The starting design was a 92-residue minibinder against a C39 cysteine peptidase family domain-containing protein from Thermaceae.

Target sequence: MKAYRVDLEGLADYFRRGGLPVIGHVTKPQLHFLVIAGIVDPPGDGPAQVLLADPSWGRRIVPIEALVTEKGFSGVILLALPRSAAQMGRVRANQEAELSWALSRLRRLEALGGRWP

Starting design: SNEEIAKEIVKILIEALEEAAKELSKSKDGDPDAVEALNVAKKTLEELQNDPKFRKLLFELFELDDGSDFEVFIYFNGSRMVFRDEFNSSES

Here is the predicted structure of the unmutated complex.
């Protein structure tokens, strides 16, 4: 794969503006799709984190740069936006619950003295 | 029915990736590596379309139901490509 410029700042901005979960194409350890559910900012000066839902590996919280360095994110993102306000509301409520869980987990790791480069 | 909804959504996404790759390959500004990434993504999704773990993930994340109606967006490398299609369960 040629060195693409993957726009992680654009992805972060999307989520910080309230964007819904997206489906990202990744290449490591093998070609697959996973869900990028949203972004959380840990307490302190650590890098922004993303919540991933992987069909094979489950939920993972990783620094946003790890999409490229660890997962081999290709830059391809798929989004299917529901037109129904009711379905949109359910999707957003689920996203908010998942992000709240992720933030709570990051706060616990910080309290245990974990380092976040 | 949930299985059929997931299959149809994945089919629409596969068609969207195919169209995006075709349109990009016609562009004078099209990057061959971007076209390759879209084609690899399409093939990846074709292999996943029958994966029950992937289908479950889609249903749980997007709260899919019968009669859902969608706009489909494809992004690559920060560039936005919009492929709009309307999913209706009665058309599957």
């Amino acid at each position: 794969m040629k060195a693409y410029r993957v726009d992680l700042e654009g992805l972060a901005d999307y989520f910080r503006r309230g964007g819904l979960p997206v489906i990202g194409h990744v290449t490591k350890p093998q070609l697959h799709f996973l869900v990028i559910a949203g972004i959380v900012d840990p307490p302190g000066d650590g890098p922004a984190q993303v919540l991933l839902a992987d069909p094979s590996w489950g939920r993972r919280i990783v620094p946003i740069e790890a999409l490229v360095t660890e997962k081999g994110f290709s830059g391809v993102i798929l989004l299917a936006l529901p037109r129904s306000a009711a379905q949109m509301g359910r999707v957003r409520a689920n996203q908010e619950a998942e992000l709240s869980w992720a933030l709570s987990r990051l706060r616990r790791l910080e309290a245990l003295g974990g380092r976040w480069p | 029915s949930n299985e059929e909804i997931a299959k149809e959504i994945v089919k629409i996404l596969i068609e969207a990736l195919e169209e995006a790759a075709k349109e990009l390959s016609k562009s004078k500004d099209g990057d061959p590596d971007a076209v390759e990434a879209l084609n690899v993504a399409k093939k990846t999704l074709e292999e996943l379309q029958n994966d029950p773990k992937f289908r479950k993930l889609l249903f749980e994340l997007f709260e899919l139901d019968d009669g859902s109606d969608f706009e489909v967006f494809i992004y690559f490398n920060g560039s936005r490509m919009v492929f709009r299609d309307e999913f209706n369960s009665s058309e599957s």

The binder's first strand paired with the target's strand around Ile77 to Leu81. Three binder helices covered a largely nonpolar surface including target Ile23, Phe33, Val35 and Leu78, while an acidic binder loop met target Arg83 and Arg90.

All structures and binding changes described here were computed, not observed. Each design carried two binder substitutions and was compared with the template, the best design up to that point.

## Design 1: Leu64Gln and Phe70Val

Loop residue Leu64 grazed target Gln87, and Phe70, on the first strand, rested against target Ala80, Leu81 and Pro82. Relative to the template, the substitutions made the predicted interaction much weaker. No reliable pose emerged. Valine may have been too small to replace the ring, though Leu64Gln could have contributed.

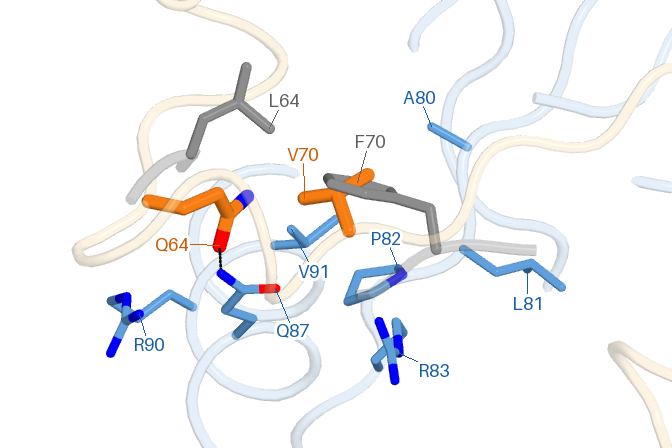
Phe70Val and Leu64Gln near target Ala80, Leu81, Pro82 and Gln87, with old side chains gray, new ones orange and target residues blue. In every panel, a dashed line is a polar contact in that particular model; the discussion ignores those that don't recur across predictions.

## Design 2: Leu17Arg and Phe73Leu

Leu17, in the first helix, touched target Leu78, while strand residue Phe73 lay against target Leu79 and Leu81. The variant was predicted to perform far worse than the template. Its placement was uncertain. A charge on a nonpolar patch and reduced packing along the strand were both plausible causes.

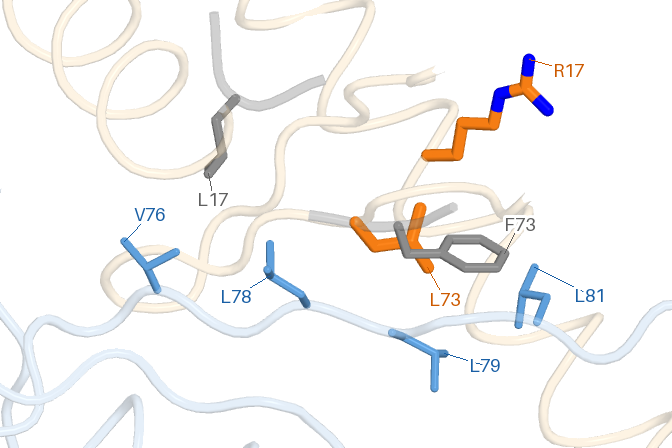
Leu17Arg and Phe73Leu with target Leu78, Leu79 and Leu81.

## Design 3: Leu17Glu and Val40Ala

Leu17 covered target Leu78, and Val40, in the second helix, met target His25 and Leu31. With glutamate and alanine swapped in, the design became a much weaker predicted binder. It could not be placed reliably. Position 17 seemed to suit neither charge, although alanine also offered less packing surface.

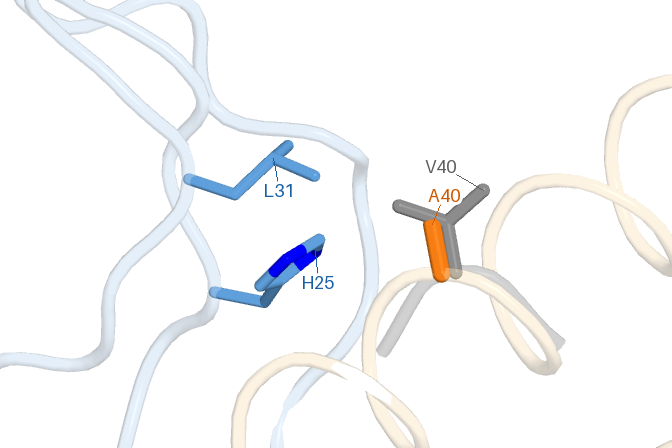
Val40Ala beside target His25 and Leu31.

## Design 4: Asp33Glu and Phe54Glu

The binder's Asp33, in the second helix, touched target Lys2 and Tyr4; Phe54, in the third, contacted target Phe33. The changes sharply decreased predicted affinity. No dependable complex resulted. Exchanging an aromatic contact for a carboxylate, which is costly to bury, was the likelier cause.

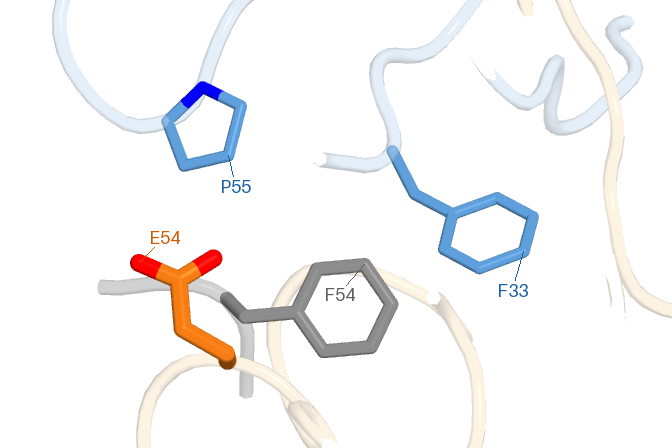
Phe54Glu overlaid on the template's pose, with target Phe33 and Pro55.

## Design 5: Ala41Asp and Phe54Tyr

Ala41, in the second helix, sat against target His25 and Val76, and Phe54 against target Phe33. This variant was expected to associate far less readily than the template. Its binding mode was unresolved. Aspartate probably brought charge into a tight space, but tyrosine's hydroxyl may also have been unwelcome.

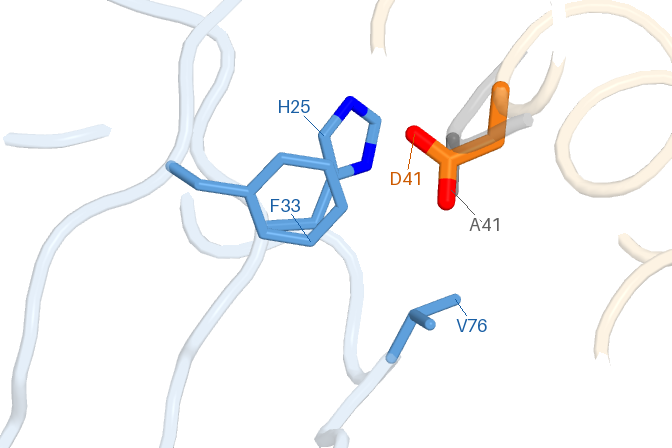
Ala41Asp overlaid on the template's pose, with target His25, Phe33 and Val76.

## Design 6: Leu45His and Phe70Glu

Leu45, in the second helix, leaned on target Phe33, and Phe70 covered target Ala80 to Pro82. Compared with the template, the modelled interaction was much weaker. No convincing arrangement appeared. Both substitutions made hydrophobic contacts more polar, and either could have been responsible.

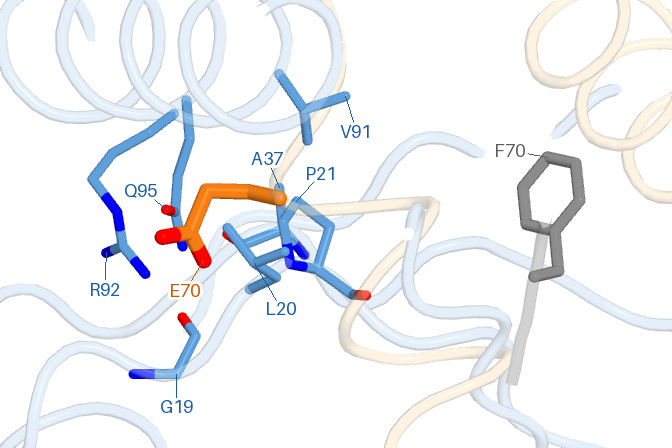
Phe70Glu overlaid on the template's pose, with target Gly19, Leu20, Pro21 and Val91.

## Design 7: Ala37Ser and Phe73Asn

Ala37, in the second helix, brushed target Tyr4 and Val76. Phe73 formed a backbone hydrogen bond with target Leu79 and contacted both it and Leu81. The variant performed worse than the template in the prediction.

Ser37 remained marginal, and Asn73 kept the backbone bond but lost the packing, suggesting that strand pairing benefited from nonpolar cover. Elsewhere, binder Asn77 lost its bond to target Gly75.

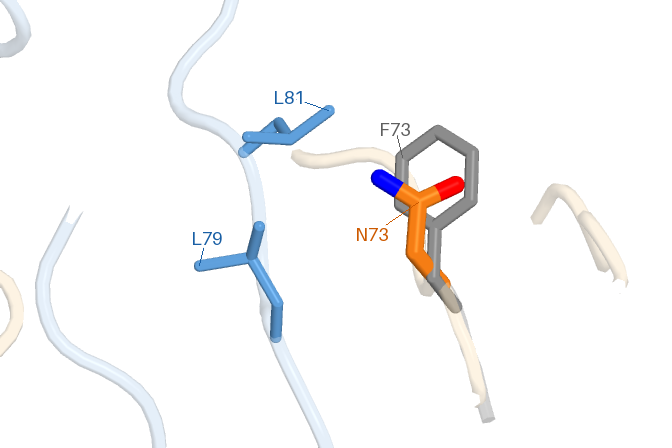
Phe73Asn beside target Leu79 and Leu81.

## Design 8: Leu17Gln and Leu45Ala

These leucines contacted target Leu78 and Phe33, respectively. Swapping in glutamine and alanine gave a far weaker predicted binder. Its position on the target was undetermined. Even an uncharged polar residue may have been unsuitable at 17, and alanine probably left a gap at 45.

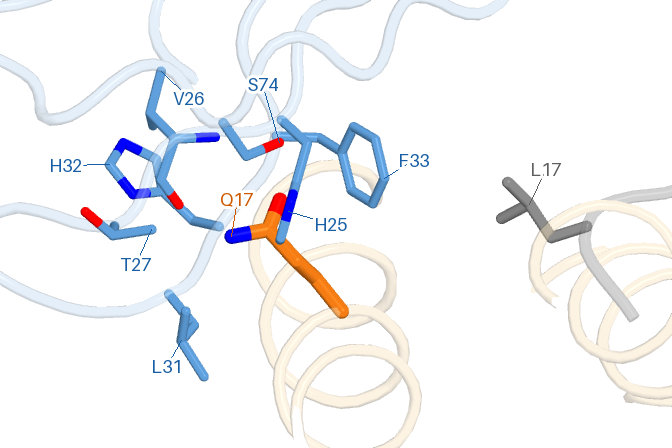
Leu17Gln overlaid on the template's pose, with target His25, Leu31, His32 and Phe33.

## Design 9: Asp69Glu and Asn77Lys

Asp69, just before the first strand, formed a backbone hydrogen bond and a salt bridge with target Arg83. Asn77, just after it, touched target Tyr4 and bonded to the backbone of target Gly75. The changes increased predicted affinity, and this design became the template.

Both backbone bonds survived, but the salt bridge from position 69 and the Tyr4 contact disappeared. Binder Leu57 gained target Asp54 and binder Phe76 gained target Gly75, while binder Tyr75 lost packing with target Ile77. These mixed shifts did not clearly explain the improvement.

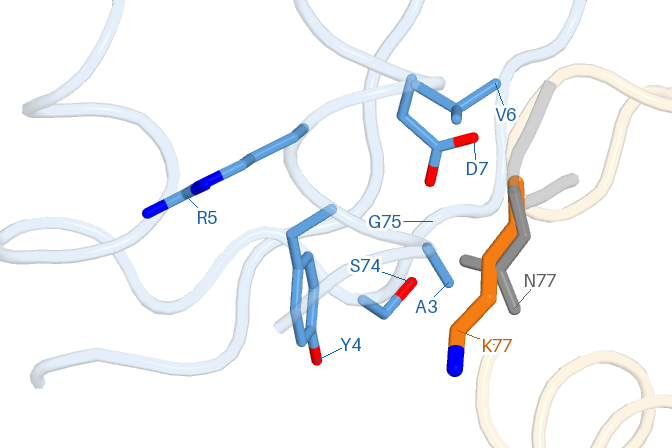
Asn77Lys with target Tyr4, Asp7 and Gly75.

## Design 10: Lys53Leu and Leu58Gly

In the third helix, Lys53 touched target Pro55 and Leu58 touched target Ile23. The variant was predicted to associate much less readily than the template. No trustworthy pose was found. Glycine removes a side chain and destabilizes helices, making Leu58Gly the stronger suspect.

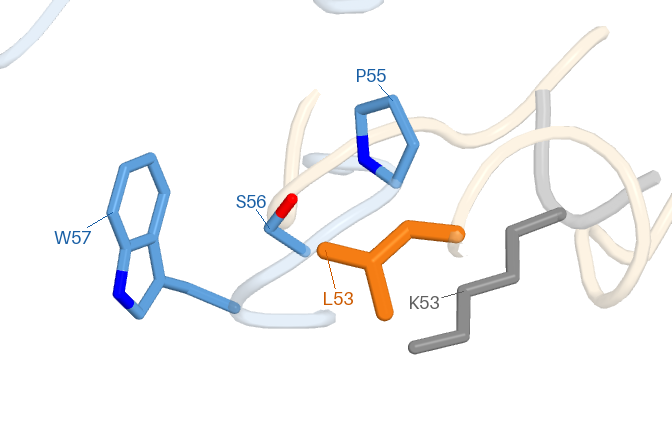
Lys53Leu overlaid on the template's pose, with target Pro55, Ser56 and Trp57.

## Design 11: Leu48Gln and Glu71Asp

Leu48, in the second helix, lay against target His32 and Phe33. Strand residue Glu71 paired with the backbone of target Leu81 and formed a salt bridge with target Arg83. Relative to the template, the substitutions strengthened the predicted interaction, and both were carried forward.

Gln48 preserved the packing and added a hydrogen bond to the backbone of target Phe33, while Asp71 retained glutamate's contacts. Binder Glu63 also gained a salt bridge with target Arg90, and binder Lys77 reached target Tyr4. Any of these might have helped.

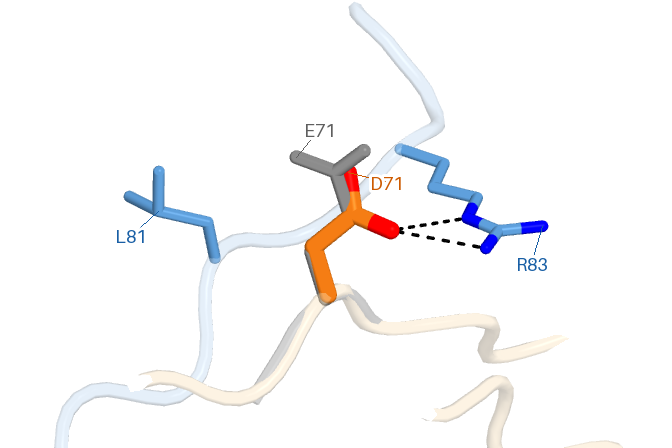
Glu71Asp with target Leu81 and Arg83.

## Design 12: Glu15Lys and Glu63Lys

Glu15, in the first helix, had no lasting target contact. Loop residue Glu63 bonded to target Gln87 and Arg90, including the salt bridge, and touched target Val91. The variant's predicted performance was on par with the template, which was retained.

Lys15 stayed clear of the target. Lys63 lost both bonds to Arg90 but still lay against it and Val91, and reached target Asn94. The salt bridge appeared dispensable, perhaps because it was exposed to water.

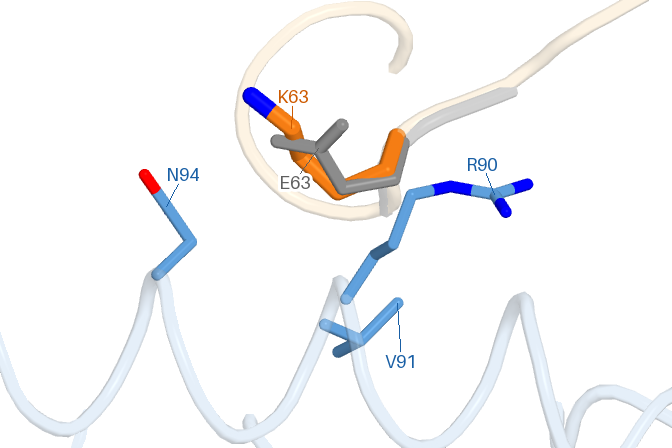
Glu63Lys with target Arg90, Val91 and Asn94.

## Design 13: Ile74Ala and Tyr75Leu

On the first strand, Ile74 contacted target Leu78, while Tyr75 paired with the backbone of target Ile77 and touched target Leu79. With alanine and leucine swapped in, predicted binding resembled the template's, and neither was kept.

Ala74 made only glancing contact, but Leu75 preserved the pairing and rested on both Ile77 and Leu79. Its extra packing might have offset a loss, or position 74 might have mattered little.

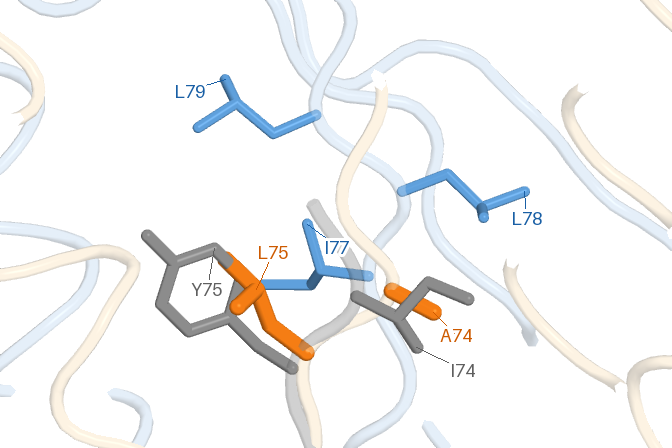
Tyr75Leu and Ile74Ala along target Ile77, Leu78 and Leu79.

## Design 14: Ala41Leu and Phe70Asn

In this template, Ala41 nestled against target His25, Phe33 and Val76, and Phe70 touched target Gln87 as well as Ala80 to Pro82. The changes greatly decreased predicted affinity. No credible pose remained. Leucine, like aspartate, may have overfilled position 41, while asparagine, like valine and glutamate, lacked the broad ring at 70.

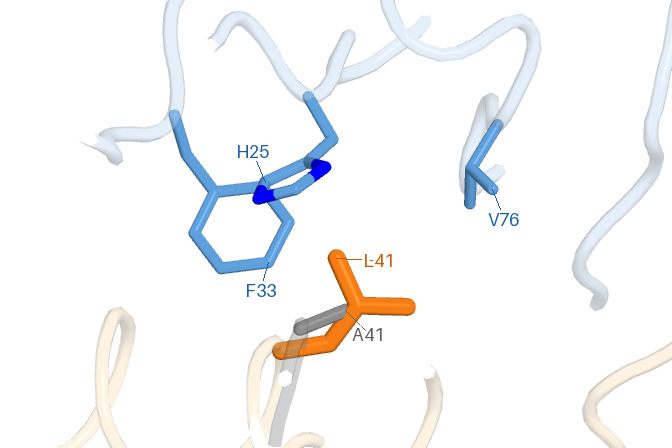
Ala41Leu against target His25, Phe33 and Val76.

## Design 15: Ile74Ala and Glu86Ser

Ile74 rested on target Leu78, whereas Glu86, on the third strand, made no persistent contact. The variant was expected to associate about as readily as the template, which stayed in place.

Ala74 again only skimmed the target, and Ser86 grazed target Arg83. Since Leu75 was absent, the large side chain at 74 seemed unnecessary.

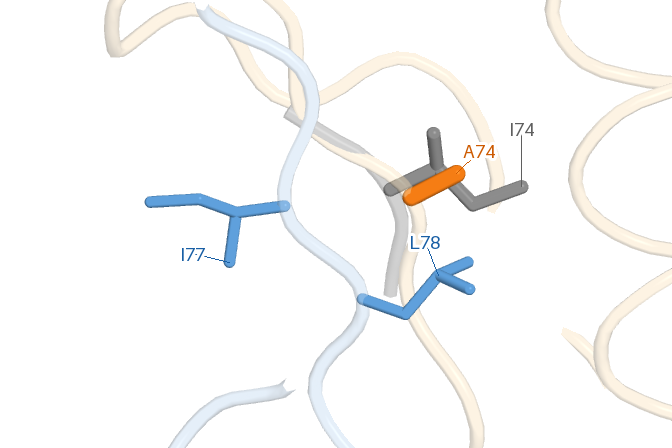
Ile74Ala beside target Ile77 and Leu78.

## Design 16: Gln48Met and Leu61Ile

Gln48 contacted target His32 and Phe33, hydrogen-bonding to the latter's backbone. Leu61, in the third helix, touched target Val35 and Glu98. The predicted interaction was neither clearly stronger nor weaker, so the template stood.

Met48 kept the packing without the hydrogen bond, and Ile61 held Val35 while exchanging Glu98 for target Pro21. Unless the substitutions compensated for each other, that bond was not essential.

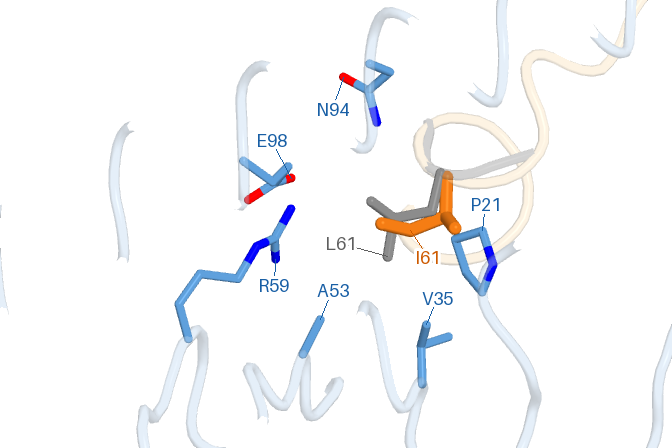
Leu61Ile with target Pro21, Val35 and Glu98.

## Design 17: Glu63Lys and Ile74Ala

Glu63 engaged target Gln87, Arg90 and Val91, and Ile74 touched target Leu78. The combination was predicted to perform about as well as the template and was not adopted.

Lys63 again lost the salt bridge, and Ala74 most of its packing. New contacts, including binder Leu13 with target Ile23 and binder Glu60 with target Arg59, may have compensated.

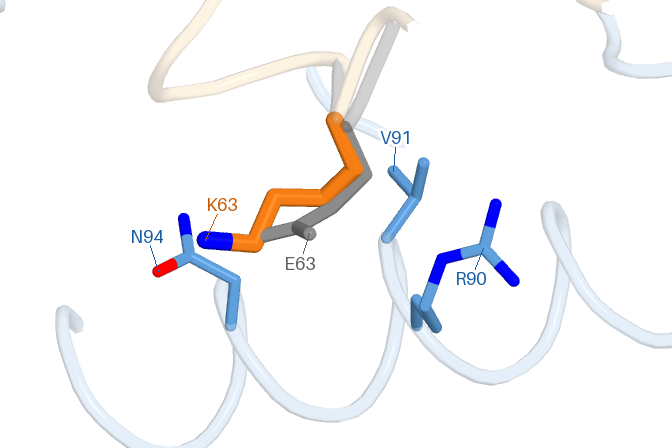
Glu63Lys near target Arg90, Val91 and Asn94.

## Design 18: Lys77Met and Glu86Ala

Lys77 touched target Tyr4 and Asp7 and bonded to the backbone of target Gly75; Glu86 had no stable partner. Swapping in methionine and alanine left predicted binding about level with the template.

Met77 lay against target Tyr4 and Arg5 without the backbone bond, and Ala86 remained out of contact. A positive charge at 77 apparently was not required.

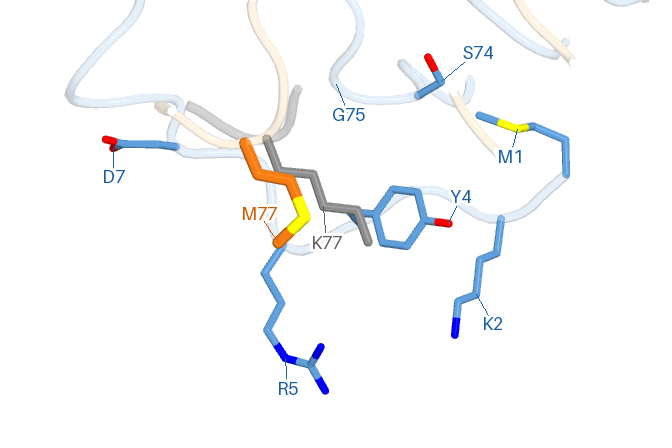
Lys77Met with target Tyr4, Arg5, Asp7 and Gly75.

## The best design and the target's preferences

Design 11 was the best overall, carrying Leu48Gln, Asp69Glu, Glu71Asp and Asn77Lys. It was predicted to bind far better than the starting design, with a confidently modelled interface.

Final design: SNEEIAKEIVKILIEALEEAAKELSKSKDGDPDAVEALNVAKKTLEEQQNDPKFRKLLFELFELDDGSEFDVFIYFKGSRMVFRDEFNSSES

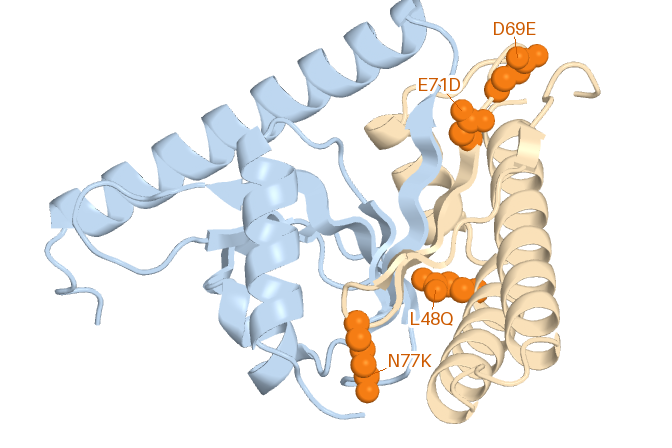
The final complex, with the target pale blue, the binder pale orange and side chains differing from the start as orange spheres.

Because substitutions came in pairs, preferences at single positions remained inferences. The predictions favored a binder strand paired with target Ile77 to Leu81, bearing aromatic side chains at 70 and 73. They also favored hydrophobic helix contacts: binder Leu17 on target Leu78, Leu45 and Phe54 on target Phe33, and Leu58 on target Ile23, with a small alanine at 41.

Around these, the favored combination was Gln48 beside target Phe33, Glu69 and Asp71 beside target Arg83, and Lys77 near target Tyr4. Binder positions 48, 61, 63, 74, 75 and 77 tolerated alternatives. The changes to avoid were charge or polarity at the central hydrophobic contacts, smaller side chains there, and added bulk at 41.